How can an antibody grip a surface where greasy side chains lie among hydroxyls, charges and exposed backbone? It must cover the nonpolar patches without stranding polar groups away from water. That problem arises at this site on the M protein trans-acting positive regulator (MGA) HTH domain protein of Streptococcus ictaluri.

Target sequence: MKIDHLMTKDRSAQYQMMRSLHKVKNGLALKDLMTQLKLSKVTLIKYIDQLNHLFKDKEIVACLSSDEDSLYLEMSTYLSWTSIQSLLLEDSLSYQNE

Starting antibody Fv: VH: EVQLVESGGGLMRPGGSLKLSCAASGFTFSDFDFSWVRQTPEKRLEWVAYILSRGGNEYYADTEKGRFTISRDNAKNTLYLQLSSLKIEDTAMYYCVRIVTEDEKDEYWGQGTSVTVSS VL: DIKMTQSPSSMYASLGERVTFTCKASQDVDGSVSWFQQRPGKSPKTLIYRADELLDGVPSRFSGSGSGQDYSLTISSLEYEDMGVYFCLQALRTPPTFGGGTKLELK

Here is the predicted structure of the unmutated complex.
């Protein structure tokens, strides 16, 4: 199922960013994410900030952190990927119905 | 052998402060998330705080917001819980927990350190 | 806060019996449920995370299941060392919250 087709374009890009980070243990290079998602650095930083605010607003133990070169997803091992997936879908549907 | 040894508990009056420690050994400390969980005299378990492996991101139960601080010193392999403005309701056995990971599906609890708050 | 309700507060069972513990969340917790055992006089021990993922070293007679608001832990054939109190935890939302526990005693 291609759940990202049910999202806004910004949330779809953020979903793909999260999915890529979830698949790896040691983070991804910022430039590789920019290339993969066809994003500017400014937009990537904006998406990181938006996701971190969403996690905080929804009271989820998850955080995106970066160093100079790489982006990391840290999330509680108790959380499942489907929980993150559902969060992003529900938020996208709420936005569309405003 | 994985070991988690809590210390720093004691008998306190309301309004006091304590700093709990959890000394860890037998594993790469920086690879793991940690939590503090307490057990009340009524045997209820209460989550207190959580710290992610990379540090700098801490999460707290609402009732401990602003009074308790979780921290870690990866160089000393030690987890901390600073308790401030203690209340009688903070009386509990405090456990350090090394959180399960995808790579190591083990989760370890220490033996606990006792905090008693009474007037 | 999400309330986790465990009932009954205690159960009696015989060796070899199949035992099921239940836990109900006050809202959907998307499978972010862990199960813990506390033997008399011991620290808690984690058995299961993410509803059905068994930790290493936990006997295969233990299993977890559930979705949404309803979760369960099953012991397929009760052994003497299984006596103790069993707790569930939701960890989807901060603060993570434990159920009140179910005490398992030998009949």
């Amino acid at each position: 199922m291609k759940i990202d087709h049910l999202m806004t374009k910004d949330r779809s890009a953020q979903y793909q960013m999260m999915r890529s980070l979830h698949k790896v243990k040691n983070g991804l290079a910022l430039k590789d994410l920019m290339t993969q998602l066809k994003l500017s650095k400014v937009t990537l930083i904006k998406y990181i900030d938006q996701l971190n605010h969403l996690f905080k607003d929804k009271e989820i133990v998850a955080c995106l952190s970066s160093d100079e070169d790489s982006l990391y997803l840290e999330m509680s091992t108790y959380l499942s990927w489907t929980s993150i997936q559902s969060l992003l879908l529900e938020d996208s549907l709420s936005y569309q119905n405003e | 052998e994985v070991q988690l040894v809590e210390s720093g508990g004691g008998l306190m009056r309301p309004g006091g402060s304590l700093k709990l420690s959890c000394a860890a050994s037998g594993f790469t400390f920086s690879d793991f998330d940690f939590s503090w969980v307490r057990q009340t005299p009524e045997k209820r378990l209460e989550w207190v705080a959580y710290i992610l492996s990379r540090g700098g991101n801490e999460y707290y139960a609402d009732t401990e917001k602003g009074r308790f601080t979780i921290s870690r010193d990866n160089a000393k392999n030690t987890l901390y819980l600073q308790l401030s403005s203690l209340k009688i309701e903070d009386t509990a056995m405090y456990y350090c927990v090394r959180i399960v990971t995808e790579d190591e599906k083990d989760e370890y609890w220490g033996q606990g350190t006792s905090v008693t708050v009474s007037s | 806060d999400i309330k986790m309700t465990q009932s009954p507060s205690s159960m009696y069972a015989s060796l070899g019996e199949r035992v099921t513990f239940t836990c109900k969340a006050s809202q959907d917790v998307d499978g972010s449920v862990s199960w813990f055992q506390q033997r008399p006089g011991k620290s808690p021990k984690t058995l299961i995370y993410r509803a059905d993922e068994l930790l290493d070293g936990v006997p295969s007679r233990f299993s977890g299941s559930g979705s949404g608001q309803d979760y369960s832990l099953t012991i397929s054939s009760l052994e003497y060392e299984d006596m103790g109190v069993y707790f569930c935890l939701q960890a989807l939302r901060t603060p993570p919250t434990f159920g009140g526990g179910t005490k398992l005693e030998l009949k």

All structures and binding effects here come from computer prediction, not from experiment. H: and L: mark the antibody's heavy and light chains, and unprefixed residues belong to the target. Numbering runs sequentially along each chain. Each variant is compared with the parent, the best design so far.

## Variant 1

Problem: L:Asp30 hydrogen-bonds through its backbone to helical Ser83, and L:Ala91 rests against Tyr78. What follows from L:Asp30 to Glu with L:Ala91 to Val?

Solution: Computed binding goes down. L:Glu30 reaches Ser80 and Ser86, and L:Val91 still meets Tyr78, but L:Arg93 loses its bond to the Lys58 backbone. Either mutation could be responsible.

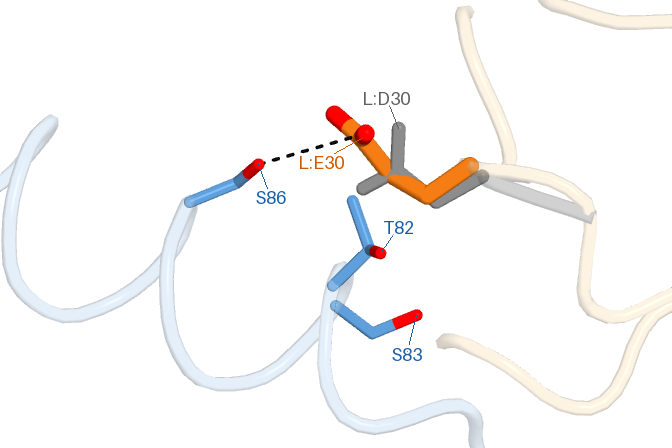
L:Asp30 to Glu near Thr82, Ser83 and Ser86, with the old side chain gray, the new one orange and target residues blue. These views use one predicted model apiece and draw its polar contacts as dashes; the text goes by what most predictions agree on, which may be fewer bonds.

## Variant 2

Problem: H:Tyr59 covers Val61 and bonds to the Ala62 backbone, while L:Thr94 pairs backbone to backbone with Glu59. How do H:Tyr59 to Trp and L:Thr94 to Lys fare?

Solution: The predicted effect is negative. The model cannot place this variant reliably, so no contacts are available to explain why.

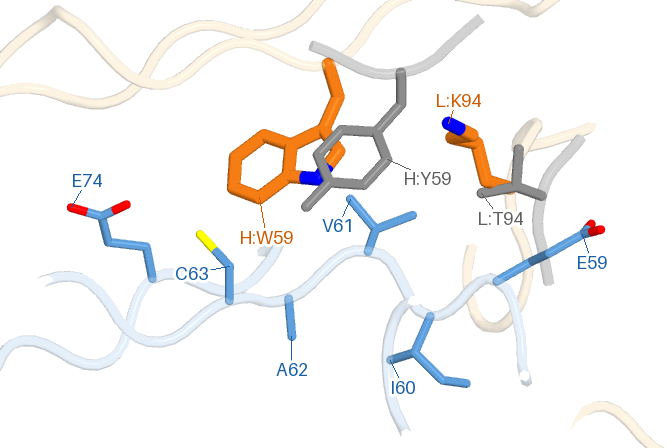
H:Tyr59 to Trp and L:Thr94 to Lys, with Glu59, Val61 and Ala62.

## Variant 3

Problem: What if H:Tyr59 to Ser shrinks the side chain over Val61, while L:Asp30 to Asn removes the charge beside Ser83?

Solution: The pair is expected to hurt. L:Asn30 bonds to Thr82 and Ser86, but H:Ser59 only grazes Val61. Lost nonpolar cover is a plausible cause.

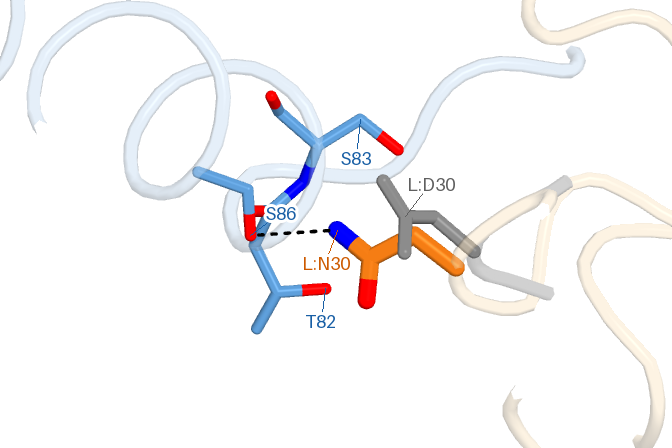
L:Asp30 to Asn, with Thr82, Ser83 and Ser86.

## Variant 4

Problem: H:Leu52, in CDR-H2, lies against the strand residue Glu74. What does H:Leu52 to His do?

Solution: The prediction is essentially unchanged, and the parent stays. Histidine packs on Glu74 too, apparently gaining nothing from its polarity, while H:Arg54 loses its backbone bond there.

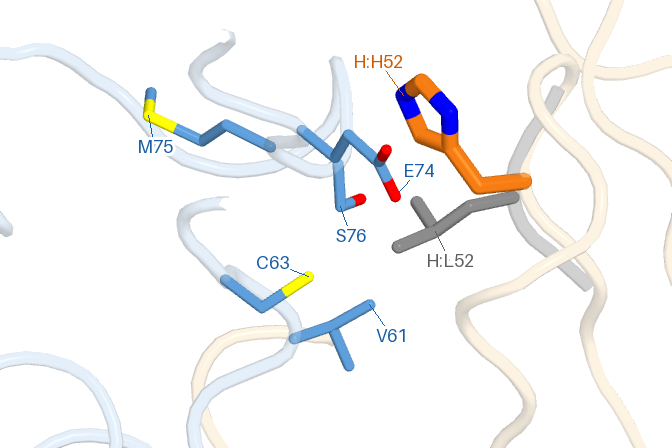
H:Leu52 to His, with Val61, Glu74 and Ser76.

## Variant 5

Problem: L:Asp30 meets Ser83 through its backbone. What happens with the aromatic mutation L:Asp30 to Tyr?

Solution: It comes out ahead in the prediction and becomes the parent. L:Tyr30 lies on Ser83 and Ser86, its backbone bonds to Ser80, and L:Leu89 now touches Tyr78. The broad ring probably covers these small helix residues better.

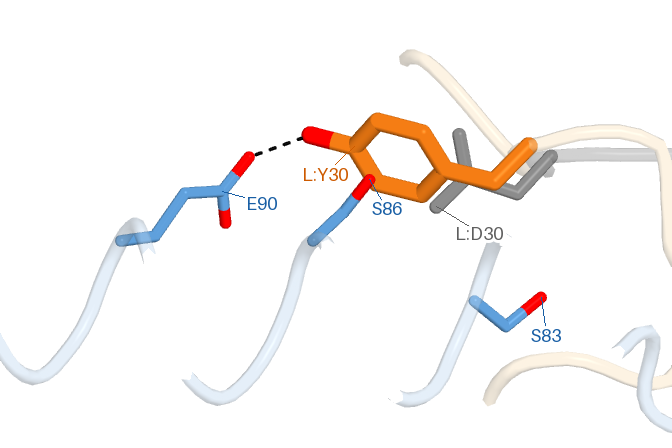
L:Asp30 to Tyr, with Ser83, Ser86 and Glu90.

## Variant 6

Problem: H:Gly55 hardly contacts Glu74. H:Val100, in CDR-H3, packs on Thr77 and Tyr78, with a backbone bond to Thr77. What comes of H:Gly55 to Ser plus H:Val100 to Ile?

Solution: Computed binding goes up sharply, and both mutations are carried forward. H:Ser55 bonds to Glu74 through backbone and side chain, while H:Ile100 keeps valine's contacts. A hydroxyl suits a carboxylate, making serine the likelier contributor, though neither mutation is tested alone.

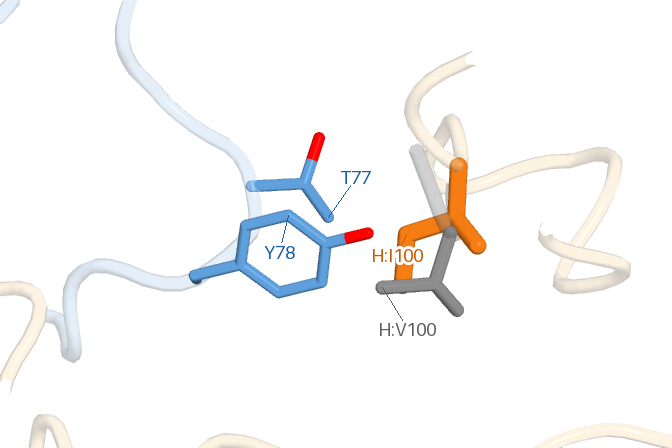
H:Val100 to Ile, with Thr77 and Tyr78.

## Variant 7

Problem: L:Gly31 skims Ser80, and L:Ala91 packs on Tyr78. How does the interface respond to L:Gly31 to Asp with L:Ala91 to Gly?

Solution: The predicted effect is neutral, so neither is kept. Both new residues make little contact. L:Ser34 and L:Leu89 meet Tyr78 as H:Ile100 leaves it, so gains may offset losses.

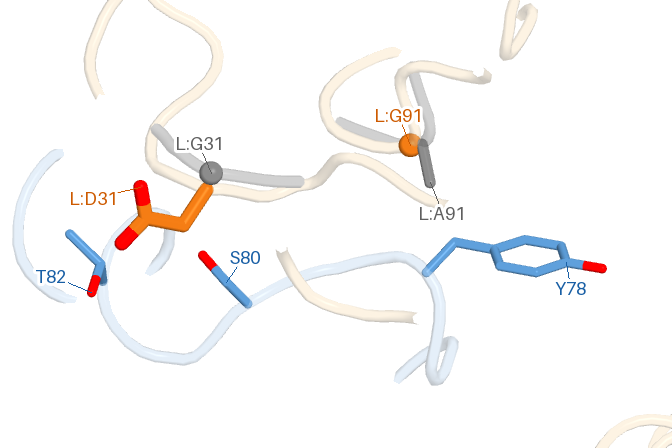
L:Ala91 to Gly and L:Gly31 to Asp, with Tyr78, Ser80 and Thr82.

## Variant 8

Problem: H:Ser55 bonds to acidic Glu74, and L:Gly31 sits loosely by Ser80. What do H:Ser55 to Arg and L:Gly31 to Gln bring?

Solution: This variant falls behind in the prediction. Arginine stretches to Cys63, Leu64 and Ser65 instead of forming a salt bridge, and L:Gln31 adds little. The side-chain bond from H:55 and the backbone bond from H:Ser53 to Glu74 both disappear, which may explain the drop.

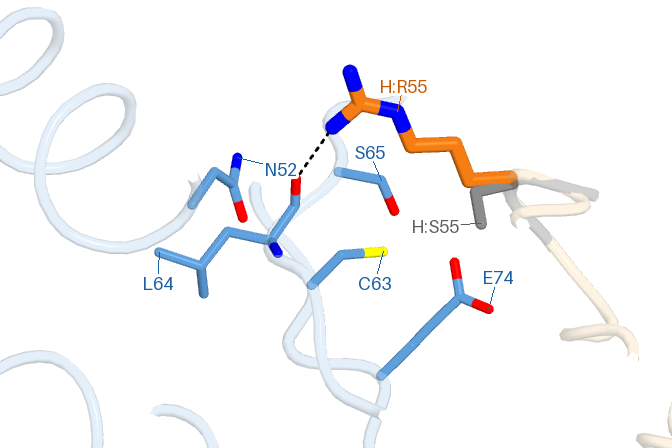
H:Ser55 to Arg, with Cys63, Leu64, Ser65 and Glu74.

## Variant 9

Problem: H:Ile99 presses against Tyr78. Does the shift in branching from H:Ile99 to Leu matter?

Solution: Computed binding holds level, and isoleucine stays. Leucine also packs on the ring, suggesting that either hydrophobic shape serves.

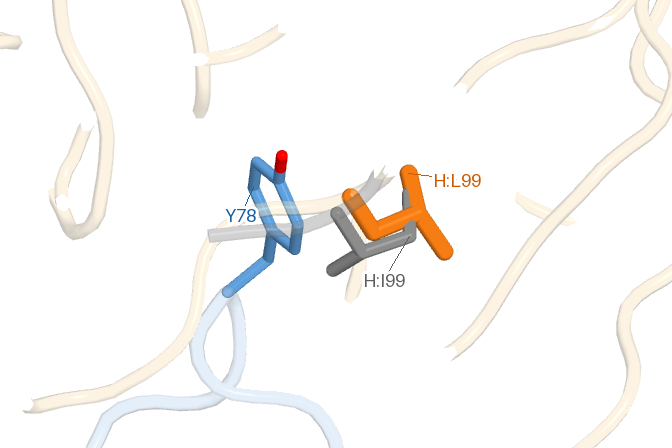
H:Ile99 to Leu beside Tyr78.

## Variant 10

Problem: L:Tyr30 covers Thr82, Ser83 and Ser86, while L:Ser32 bonds to Ser83 and the Ser80 backbone. What results from L:Tyr30 to Asp with L:Ser32 to Leu?

Solution: These mutations are expected to hurt. L:Asp30 retains only Thr82, and L:Leu32 packs on Leu79. Leucine has no hydroxyl to replace serine's bonds, a likely cost, although the lost ring may contribute.

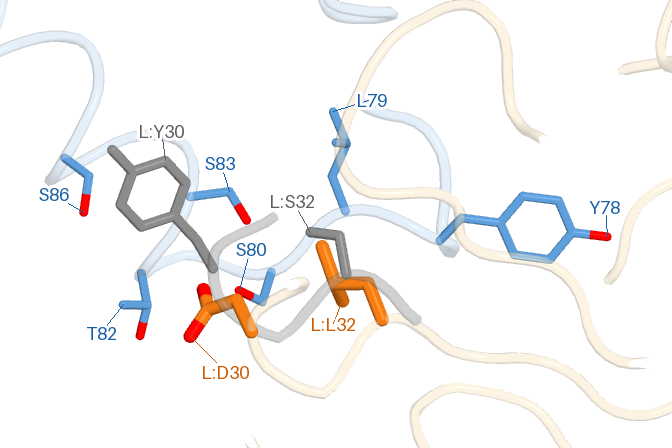
L:Tyr30 to Asp and L:Ser32 to Leu, with Leu79, Ser80, Thr82 and Ser83.

## Variant 11

Problem: H:Tyr59 contacts Val61 and Ala62, whereas H:Glu102 merely brushes Thr77. Where do H:Tyr59 to Met and H:Glu102 to Tyr lead?

Solution: The predicted effect is strongly negative. H:Met59 keeps Val61 but not the Ala62 bond, and H:Tyr102 engages His22. A flexible chain may replace a flat ring poorly, but the two mutations cannot be separated.

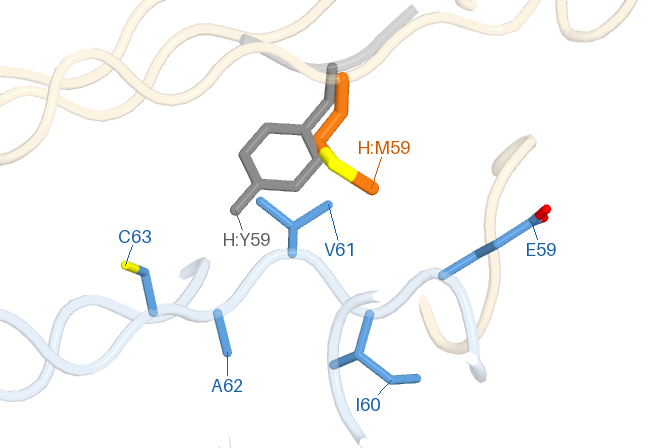
H:Tyr59 to Met, with Val61 and Ala62.

## Variant 12

Problem: H:Tyr59 lies over Val61, and L:Tyr30 over the helix around Ser83. What is the effect of H:Tyr59 to Arg together with L:Tyr30 to Asn?

Solution: Computed binding goes down steeply. H:Arg59 packs on Val61 and bonds to the Ile60 and Ala62 backbone, while L:Asn30 gives up Thr82 and Ser86. Polar bonds apparently do not make up for the two rings.

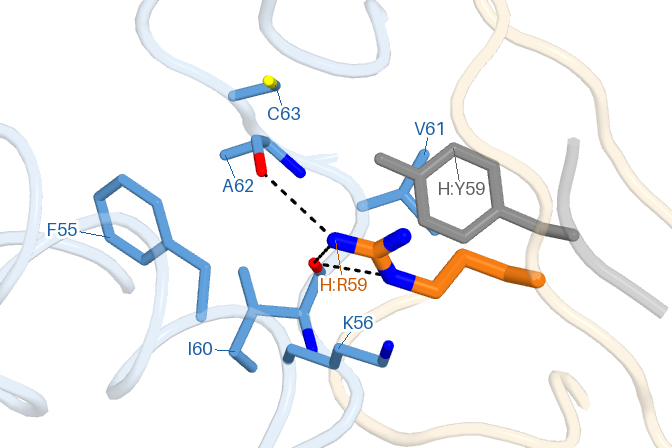
H:Tyr59 to Arg, with Ile60, Val61 and Ala62.

## Variant 13

Problem: H:Ile100 sits on Thr77 and Tyr78, and L:Tyr30 on Thr82, Ser83 and Ser86. How does H:Ile100 to Pro with L:Tyr30 to Asp compare?

Solution: It roughly ties in the prediction, leaving the parent in place. H:Pro100 keeps the Thr77 backbone bond and touches Tyr78, and L:Asp30 bonds through its backbone to Ser80 and Ser83. Main-chain contacts may explain the tolerance.

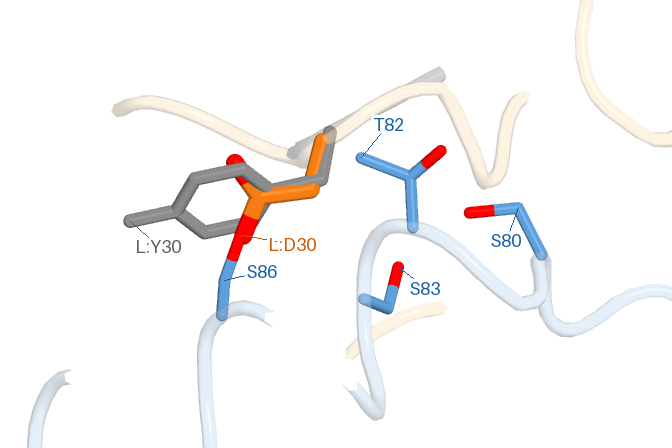
L:Tyr30 to Asp, with Ser80, Thr82, Ser83 and Ser86.

## Variant 14

Problem: L:Tyr30 spans Thr82, Ser83 and Ser86, while L:Pro96, in CDR-L3, has no lasting target contact. What about L:Tyr30 to Asp with L:Pro96 to Phe?

Solution: The pair is expected to help and forms the new parent. L:Phe96 and H:Leu52 now pack on Val61, H:Tyr50 bonds to Ser76, and L:Asp30 holds Ser80 and Ser83. H:Tyr59 loses its Ala62 bond. Enclosing the nonpolar Val61 probably drives the gain, though phenylalanine is not tested alone.

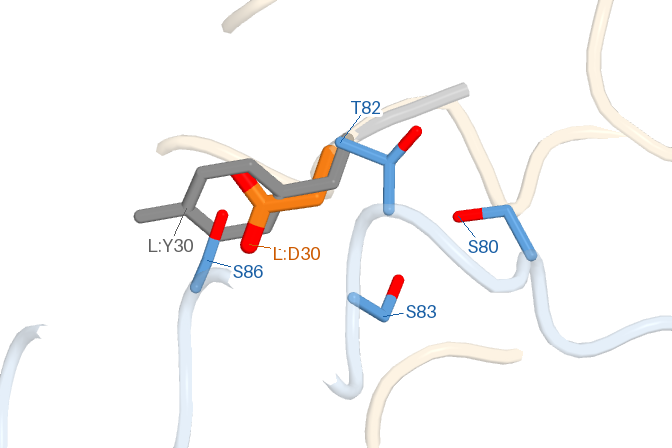
L:Tyr30 to Asp, with Ser80, Thr82, Ser83 and Ser86.

## Variant 15

Problem: H:Leu52 touches Val61 and Glu74, and L:Leu89 touches Tyr78. What happens with H:Leu52 to Trp and L:Leu89 to Val?

Solution: The variant lands far behind in the prediction. Tryptophan adds Met75 and Ser76, but H:Tyr50 loses Ser76, H:Ser53 loses its Glu74 bond, and L:Val89 no longer reaches Tyr78. Crowding at one position and a gap at the other may both count.

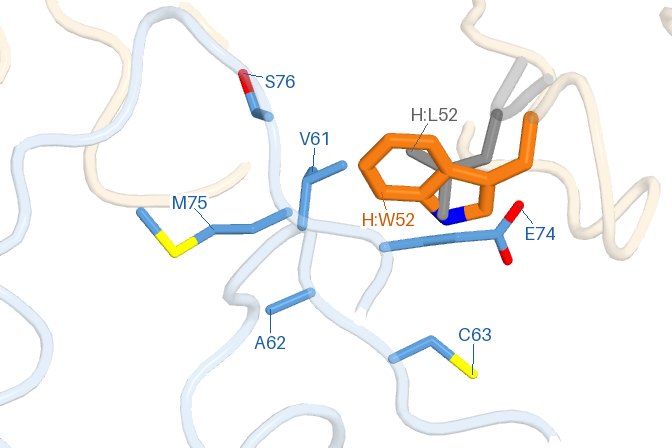
H:Leu52 to Trp, with Val61, Glu74, Met75 and Ser76.

## Variant 16

Problem: L:Gly31 makes only glancing contact with Ser80. What does L:Gly31 to Asp do alone?

Solution: Computed binding hardly moves, and glycine stays. Aspartate only brushes Ser80 and Thr82, so it presumably faces mostly solvent.

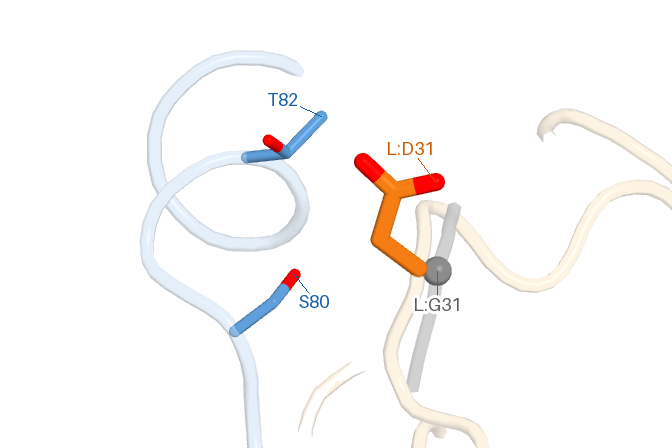
L:Gly31 to Asp, with Ser80 and Thr82.

## Variant 17

Problem: H:Glu102 lies at the fringe of Thr77. Does shortening it, H:Glu102 to Asp, make a difference?

Solution: The predicted effect is negligible, and the parent stands. Aspartate likewise scarcely meets Thr77, so neither acid seems to contribute much.

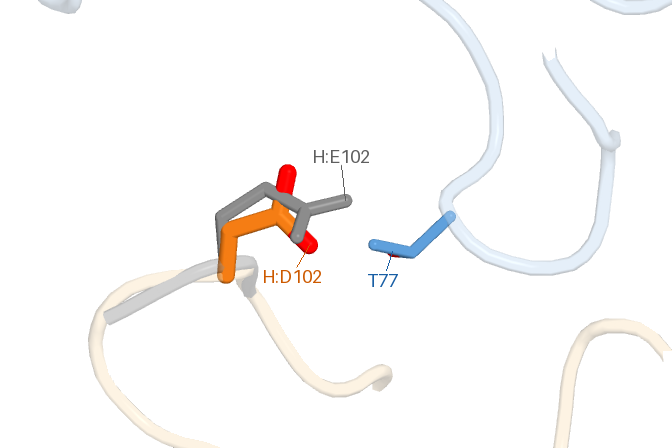
H:Glu102 to Asp beside Thr77.

## What the predictions favor

Variant 14 is the best design, with a confidently modelled interface and predicted binding far above the start. It carries H:Gly55 to Ser, H:Val100 to Ile and L:Pro96 to Phe, with L:30 back at aspartate.

Final sequence: VH: EVQLVESGGGLMRPGGSLKLSCAASGFTFSDFDFSWVRQTPEKRLEWVAYILSRSGNEYYADTEKGRFTISRDNAKNTLYLQLSSLKIEDTAMYYCVRIITEDEKDEYWGQGTSVTVSS VL: DIKMTQSPSSMYASLGERVTFTCKASQDVDGSVSWFQQRPGKSPKTLIYRADELLDGVPSRFSGSGSGQDYSLTISSLEYEDMGVYFCLQALRTPFTFGGGTKLELK

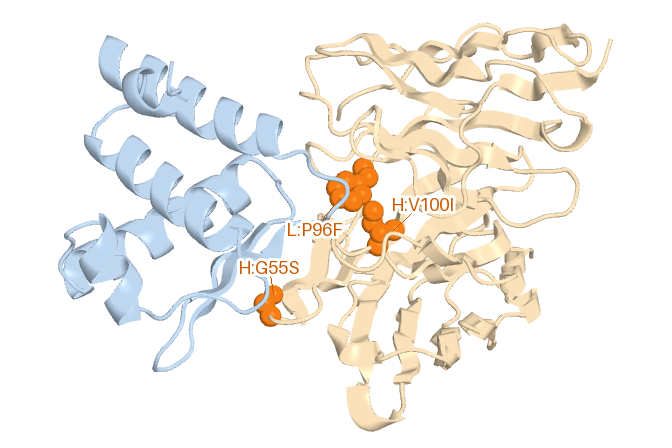
The final complex, with the target pale blue, the binder pale orange and side chains that differ from the start as orange spheres.

The predictions favor nonpolar cover for Val61, supplied by H:Tyr50, H:Leu52, H:Tyr59 and L:Phe96. Tyr78 takes aliphatic neighbors at H:99, L:89 and L:91, plus a hydrogen bond from H:Glu107. Polar patches suit small hydroxyl side chains: H:Ser55 at Glu74, and L:Ser32 at Ser80 and Ser83.

Backbone bonds from H:53 through H:55, H:100, L:30 and L:94 secure the fit, and H:Asp103 pairs with Lys25. L:30 accepts tyrosine or aspartate depending on its surroundings, while L:31 and H:102 gain nothing from the residues tried.

The predictions discourage replacing H:Tyr59, placing bulky residues at H:52, H:55 or L:32, and shortening L:Leu89. Each warning comes from paired mutations, so the individual blame remains uncertain.